# Designing a nanobody against a DUF6877 family protein

The target is a DUF6877 family protein from Companilactobacillus sp. 419-1.2.

Target sequence: MDDYFKPDTKSLMKKNPIEIFQEIYLKLPYWVATDIDNRMQDWIRMGGRANDRYMWAQIDYSKASLEMGGRKGEL

Starting nanobody, numbered sequentially along the chain: QVQLVESGGGLVQAGDSLRVSCAGSGFDISRVLMGWFRQAPGKEREFVASIRKDGSTEYADSVRGRFTISRDNAESMMYLQMNSLKPEDTAVYYCAAGFVLAGQVLSGSSFPYWGQGTQVTVSS

Predicted complex (target, then binder):
Amino acid sequence: MDDYFKPDTKSLMKKNPIEIFQEIYLKLPYWVATDIDNRMQDWIRMGGRANDRYMWAQIDYSKASLEMGGRKGEL
Amino acid sequence: QVQLVESGGGLVQAGDSLRVSCAGSGFDISRVLMGWFRQAPGKEREFVASIRKDGSTEYADSVRGRFTISRDNAESMMYLQMNSLKPEDTAVYYCAAGFVLAGQVLSGSSFPYWGQGTQVTVSS
């Protein structure tokens, strides 16, 4: 119940890439969001883990997209 | 510029039905996770229902069988049909939007966007 409404504030651990992506999904250009969604799903389905470097690379990609979109509005 | 605006709340008697609505703008509701939460006075906000982009639904046990979540993608509207209402259902109802990766369970991080809420009051 509390997990749906409030983040767990007692943990000192960072949010994992899936959690971060879910929070920013609606802010991303739709093609970027779709691309990352597919990449993350494929990685997990192949037995990859949420905290793998590949998953963090998708977060780096999303941040670059948000920064460029925020500056120019059309990238 | 995600915006969510609830409407349709009101005062009803126990046993009545009521439908609350959520208008979404600034995004395509067919591509996102949508949900309803509620908060009674003095209580924490609690999950009520959700609908994923593939149409699959989930309900809190306290409302299963009485409440139905639905959406109209063409009108950018989400609905919560509430039947057999009880005084315990009295709360502010919030619509929420977000995303969950396929195959993952819902969590607090799944719903970053919220409306302002609509009051539902069920008298005995």

Every structure and binding outcome here is computed, and none is measured.

## CDR1 and CDR3 against the target's helices

The first candidate pairs Val32→Pro in the binder's CDR1 with Leu106→Tyr in CDR3. Predicted binding after these edits is weaker than for the starting design. Neither molecule settles into a reliable pose, so there are no contacts to explain the difference. The starting design remains the parent, the best design so far and the one that receives the next edits.

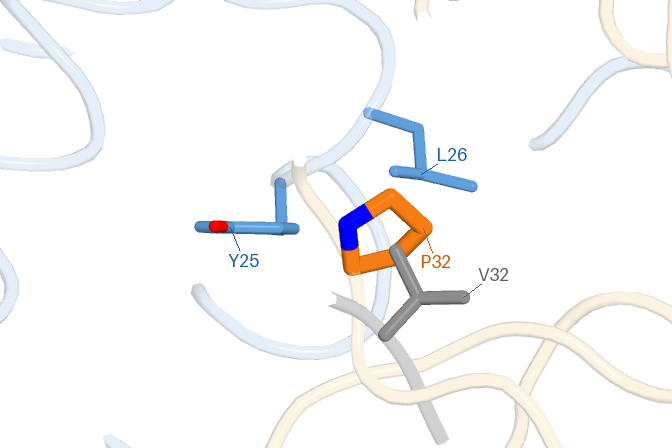
Val32→Pro beside target Tyr25 and Leu26, with the old side chain in gray, the new one in orange and target residues in blue. Throughout, dashed lines are the polar contacts of just the one model drawn; a bond that most other predictions lack is treated as absent in the text.

In the starting binder, Val32→Ala alone boosts predicted binding. A definite pose now emerges, with Ala32 resting against target Leu26. Alanine has a single methyl group where valine branches, so a reasonable inference is that it lets CDR1 approach the target more closely. This candidate becomes the parent.

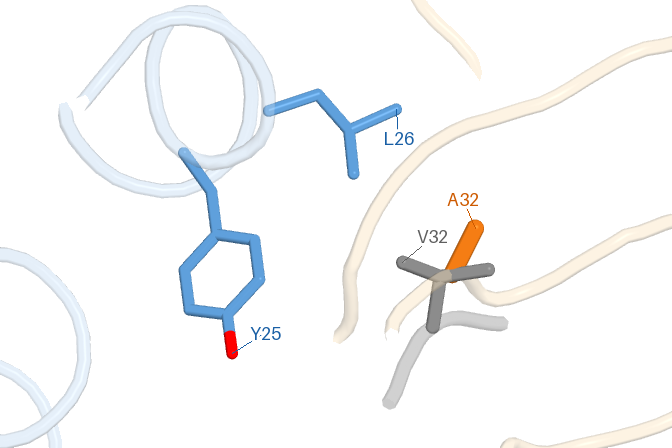
Val32→Ala with target Tyr25 and Leu26.

In the variant with Phe99→Leu and Leu101→Phe, both in CDR3, recognition of the target is predicted to be far poorer. The parent's Phe99 lies against target Phe21, Gln22, Tyr25 and Asp37. Its Leu101 contacts target Ile18, Asp37, Met40 and Gln41, and hydrogen-bonds to Gln22 through its backbone. With the side chains exchanged, no dependable pose remains. The overall hydrophobicity is unchanged, which suggests that shape matters, although either edit could be responsible.

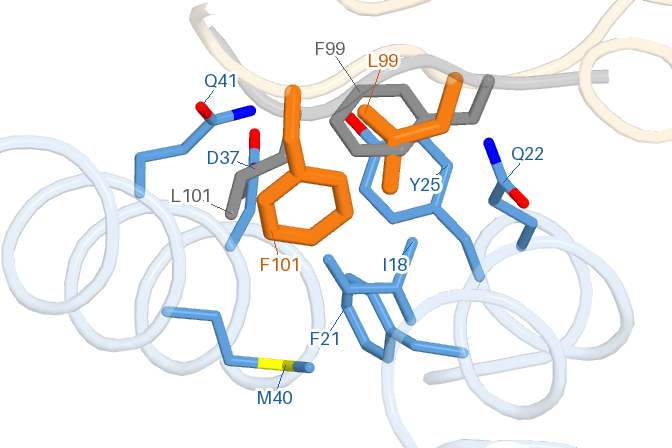
Phe99→Leu and Leu101→Phe among target Ile18, Phe21, Gln22, Tyr25, Asp37, Met40 and Gln41.

Predicted binding after Phe99→Tyr is about the same. Tyrosine keeps the ring's contacts and adds a hydrogen bond to target Asp37, whose carboxylate is a natural partner for a hydroxyl. Backbone hydrogen bonds also form from binder Tyr99 to target Gln22 and from binder Arg31 to target Tyr25. However, the binder's Leu101 loses contact with target Asp37, and its Ala102 with target Gln41. Gains and losses may cancel, and the parent keeps Phe99.

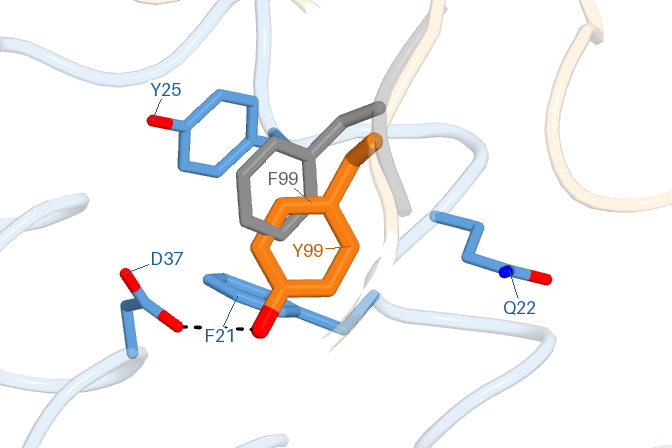
Phe99→Tyr with target Phe21, Gln22, Tyr25 and Asp37.

In this binder, Leu101→Asn reduces modelled binding. Asn101 still touches target Gln41 and makes a backbone hydrogen bond to Asp37, but it no longer covers Ile18 or Met40. The pose shifts: binder Phe99 trades packing on target Phe21 and Gln22 for Leu26, and binder Phe27 leaves Leu26. New contacts, such as binder Val100 against target Phe21, do not compensate. A short polar amide is probably a poor match for the nonpolar surface that leucine covers, and Leu101 stays.

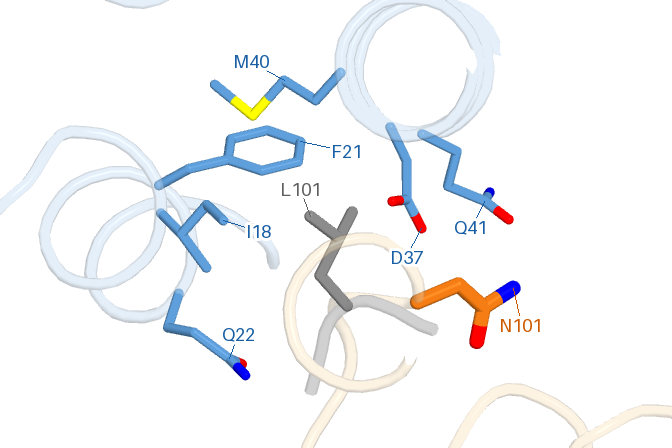
Leu101→Asn with target Ile18, Phe21, Gln22, Asp37, Met40 and Gln41.

In the variant with Leu106→Ile and Gly108→Asn, predicted recognition is essentially intact. Both CDR3 positions only graze target Tyr4 in the parent, and neither new residue holds a consistent contact. This stretch of the loop appears to contribute little directly. The parent is unchanged.

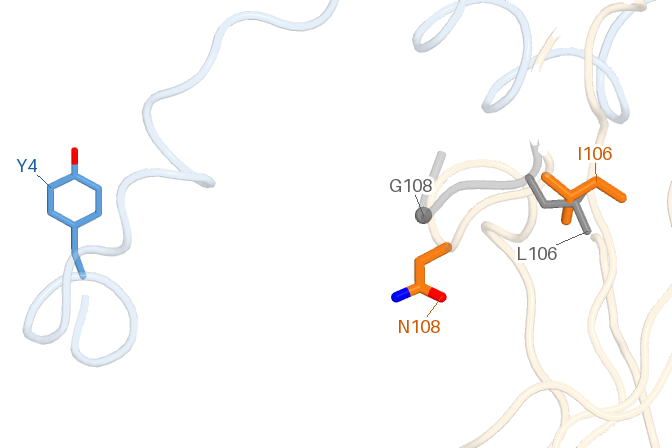
Leu106→Ile and Gly108→Asn near target Tyr4.

## The surface around Tyr25 and Tyr30

Computed binding after Arg31→Leu together with Phe99→Tyr is stronger. Leu31 packs against target Tyr30, as arginine does, and its backbone hydrogen-bonds to Tyr25. Tyr99 again bonds to target Asp37 and, through its backbone, to Gln22. The pose shifts so that binder Val2 reaches target Leu26 and binder Asp28 gains packing and a backbone hydrogen bond with Tyr30, while binder Leu101 moves off Asp37.

Since Tyr99 alone makes little difference, the gain points to Leu31 or to the pair acting together. Leucine may suit the aromatic surface of target Tyr30 better than a long, flexible, charged side chain does. Both edits join Ala32 in the new parent.

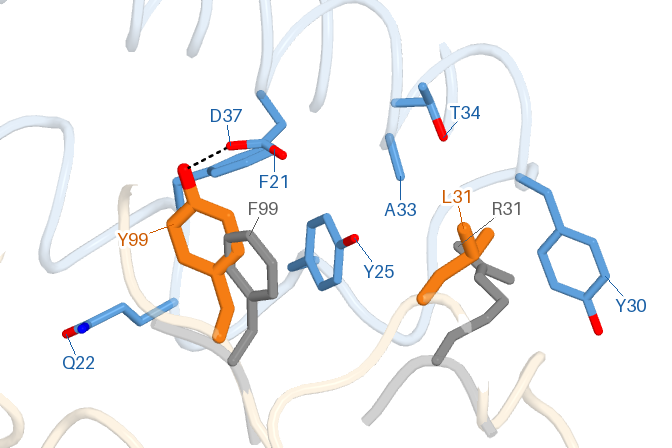
Arg31→Leu and Phe99→Tyr with target Phe21, Gln22, Tyr25, Tyr30, Thr34 and Asp37.

In this parent, the combination of Gly26→Ser, Gly98→Ser and Ala102→Ile sharply reduces predicted binding. Binder Gly26 in CDR1 brushes target Leu26 and Tyr30, Gly98 brushes Tyr25 and Leu26, and Ala102 sits against Gln41. The candidate has no reliable pose and is set aside. Each edit enlarges a small residue close to the target, so crowding is plausible, as is the loss of backbone conformations that glycine allows.

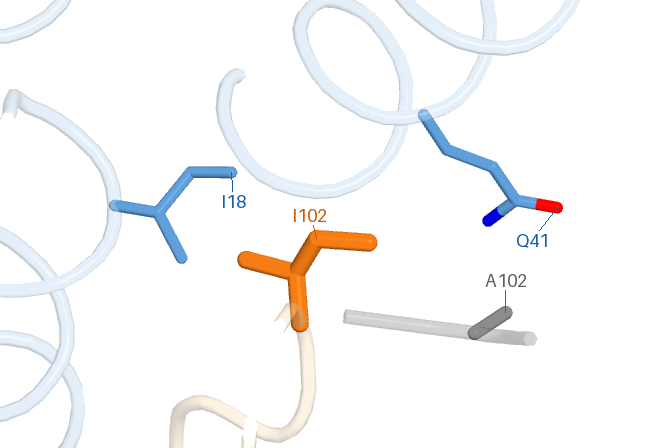
Ala102→Ile near target Ile18 and Gln41, with the variant laid onto the parent's pose.

In the variant with Tyr99→Phe and Ser110→Thr, computed recognition is much poorer, and the pose becomes uncertain. Phenylalanine lacks the hydroxyl that can bond to target Asp37, while threonine adds a methyl group where Ser110 lightly touches target Gln22. Phe99 supports a pose in the earlier parent, so the hydroxyl is not always required. It may matter more alongside Leu31, or Thr110 may be the cause. Neither edit is kept.

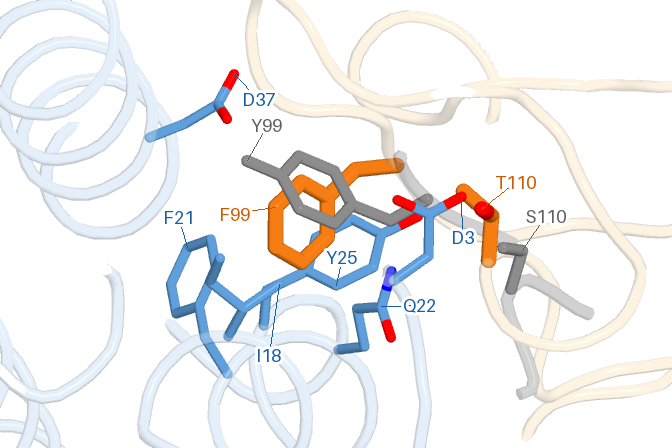
Tyr99→Phe and Ser110→Thr with target Ile18, Phe21, Gln22, Tyr25 and Asp37.

Binding after Leu31→Phe and Tyr99→Leu is expected to be far weaker. The edits put a rigid ring where Leu31 meets target Tyr30 and remove the ring that lies against target Phe21 and Tyr25. No convincing pose is found, and the parent stands. Both candidates carrying Leu99 fare badly, which fits a preference for an aromatic residue there, though each also carries another edit.

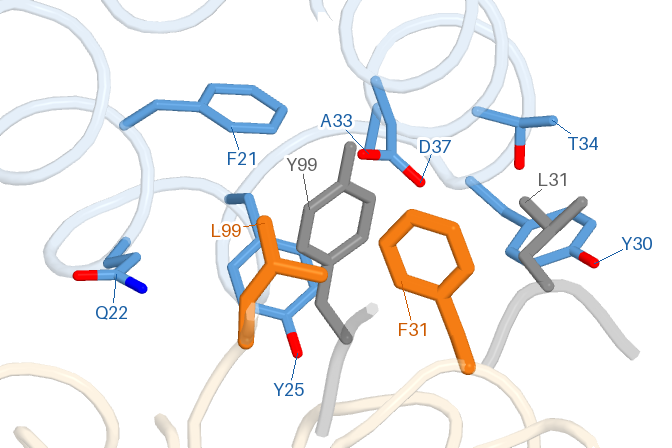
Leu31→Phe and Tyr99→Leu with target Phe21, Gln22, Tyr25, Tyr30, Thr34 and Asp37.

## The edges of the binding loops

In this binder, Ile29→Val does not appreciably alter predicted binding. Neither side chain at this CDR1 position makes a lasting contact with the target. Valine is also branched and nonpolar, so it presumably fills much the same role within the nanobody. The parent retains Ile29.

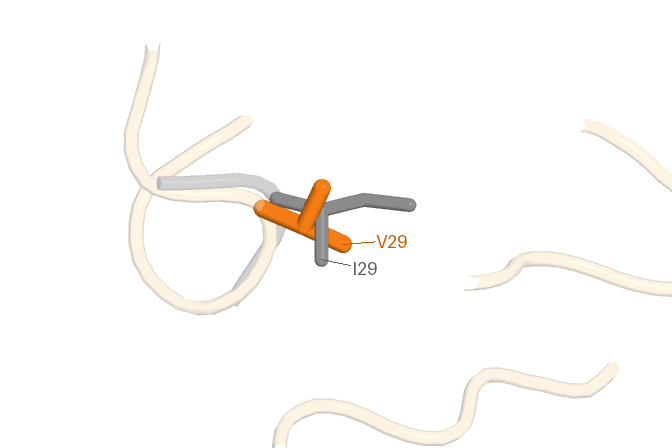
Ile29→Val, with no target residue close enough to be drawn.

In the Gln104→Arg variant, recognition is predicted to be far poorer. Gln104 in CDR3 only skims target Ile44, whereas Arg104 skims Met1 and Asp3 at the target's amino terminus. Binder Ser109 loses its hydrogen bond to target Gln22, although Ala32 packs more firmly on target Leu26. The longer, charged side chain may disturb the loop, but these modest changes do not fully explain so large a decline. Gln104 stays.

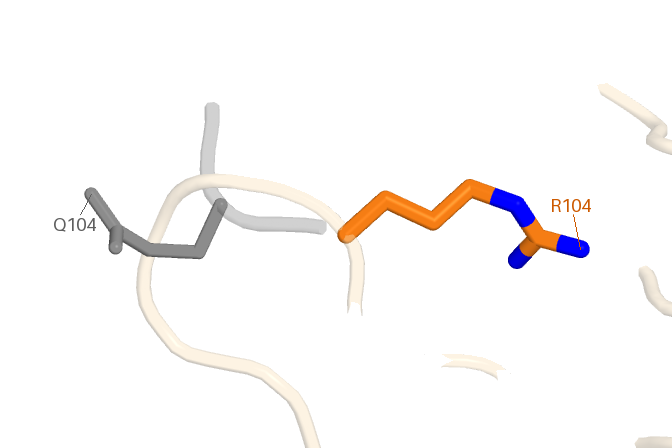
Gln104→Arg, with the parent laid onto the new pose and no target residue close enough to be drawn.

## The surface around Leu26 and Ile18

Modelled binding after Asp28→Pro, Leu31→Ala and Gly98→Ser is much weaker. The parent's Asp28 and Leu31 both pack on target Tyr30, and their backbones bond to Tyr30 and Tyr25, respectively. Proline restricts the backbone and lacks an amide hydrogen, alanine offers less packing surface, and serine adds bulk near target Tyr25 and Leu26. Any of these could account for the absence of a reliable pose, and none is carried forward.

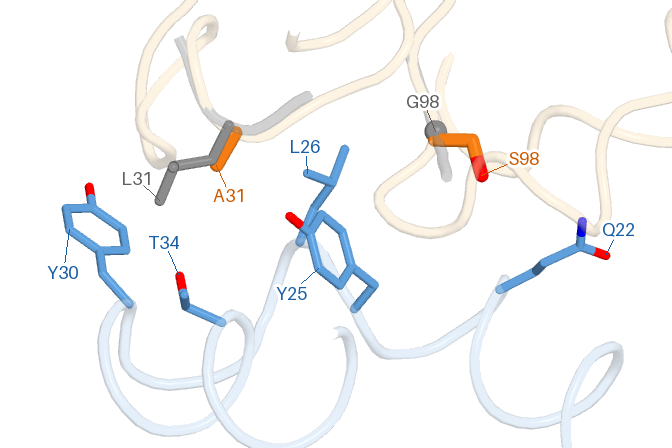
Leu31→Ala and Gly98→Ser near target Gln22, Tyr25, Leu26, Tyr30 and Thr34, with the variant laid onto the parent's pose.

In this binder, Ala32→Pro with Leu101→Met greatly reduces predicted binding. The parent's Ala32 lightly touches target Leu26, and its Leu101 nestles against Ile18, Met40, Gln41 and Ile44. The candidate has no settled pose. Methionine is nonpolar but longer and more flexible than leucine, and proline may distort CDR1. The effects cannot be separated, and the parent is retained.

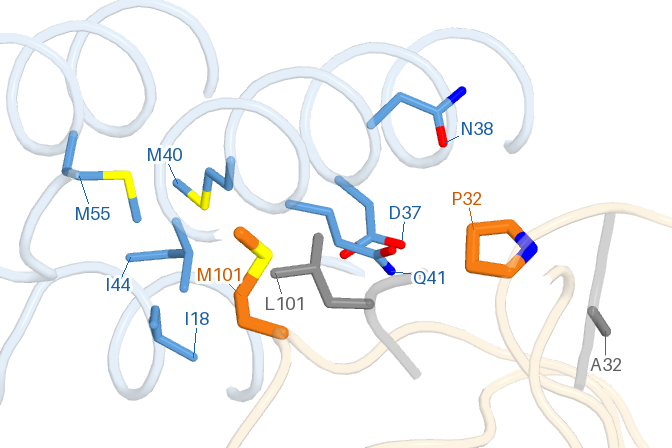
Ala32→Pro and Leu101→Met, with target residues including Ile18, Asp37, Met40, Gln41 and Ile44.

In the variant with Gly98→Leu and Pro112→Phe, recognition is computed to be far poorer, with no trustworthy pose. Gly98 lies close to target Tyr25 and Leu26, and Pro112 rests on target Glu23. Both replacements are bulky and may alter the conformation of CDR3. Every candidate that gives position 98 a side chain fares badly, suggesting limited room, although that position is never changed alone. The parent keeps both residues.

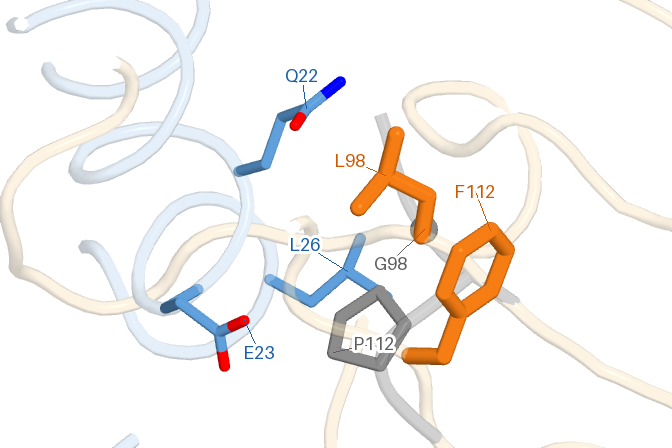
Gly98→Leu and Pro112→Phe near target Gln22, Glu23 and Leu26, with the variant laid onto the parent's pose.

Predicted binding after Asp28→Thr, Ser30→Gly and Tyr113→Trp is stronger. At the end of CDR3, Tyr113 packs on target Leu26 and hydrogen-bonds to the backbone of Glu23. Trp113 gives up that bond but extends across both Leu26 and Lys27, whose long aliphatic stem suits a broad ring. In CDR1, Thr28 only grazes target Tyr30, losing the backbone bond of Asp28, and position 30 has no steady contact before or after. The wider packing of tryptophan is a plausible source of the gain, but the CDR1 edits may also help by reshaping their loop. All three are kept.

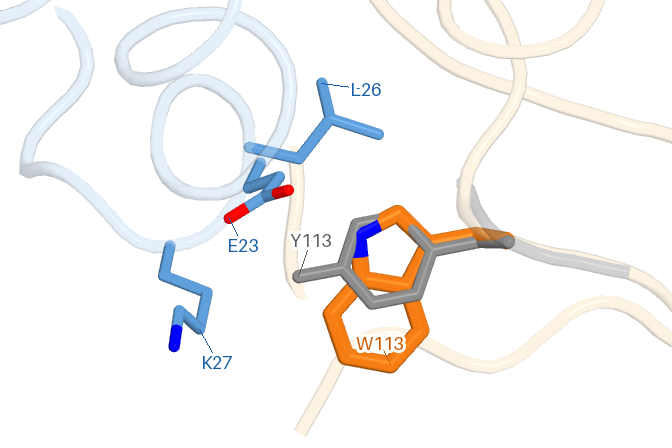
Tyr113→Trp with target Glu23, Leu26 and Lys27.

## The complete interface

This last candidate is the best overall, carrying Asp28→Thr, Ser30→Gly, Arg31→Leu, Val32→Ala, Phe99→Tyr and Tyr113→Trp. It is predicted to bind far better than the starting design, with moderate confidence in the modelled interface.

Final sequence: QVQLVESGGGLVQAGDSLRVSCAGSGFTIGLALMGWFRQAPGKEREFVASIRKDGSTEYADSVRGRFTISRDNAESMMYLQMNSLKPEDTAVYYCAAGYVLAGQVLSGSSFPWWGQGTQVTVSS

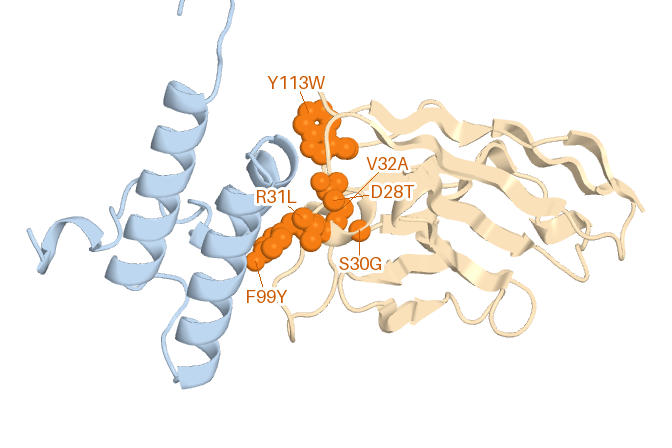
The final complex, with the target in pale blue, the binder in pale orange and side chains that differ from the start as orange spheres.

The predictions favor a binder that covers the target's helical surface with well-fitted nonpolar and aromatic side chains. At binder position 99 they favor a ring against target Phe21, Gln22, Tyr25 and Met40, with tyrosine also bonding to Asp37. At position 101 they favor leucine against target Ile18, Met40, Gln41 and Ile44. Target Leu26 is covered by the binder's Val2, Phe27 and Trp113, while binder Leu31 packs on target Tyr30, with a small alanine favored next to it at position 32. The model adds polar support through a salt bridge from Lys53 in CDR2 to target Asp37 and a hydrogen bond from binder Ser109 to target Gln22.

The clearest edits to avoid, each predicted to weaken binding on its own, are asparagine at binder position 101 and arginine at 104. Evidence from combined edits also argues, less firmly, against proline at 32, leucine at 99 and any enlargement of Gly98. The modest changes tried at binder positions 29, 106 and 108, which have little or no contact with the target, offer no predicted gain.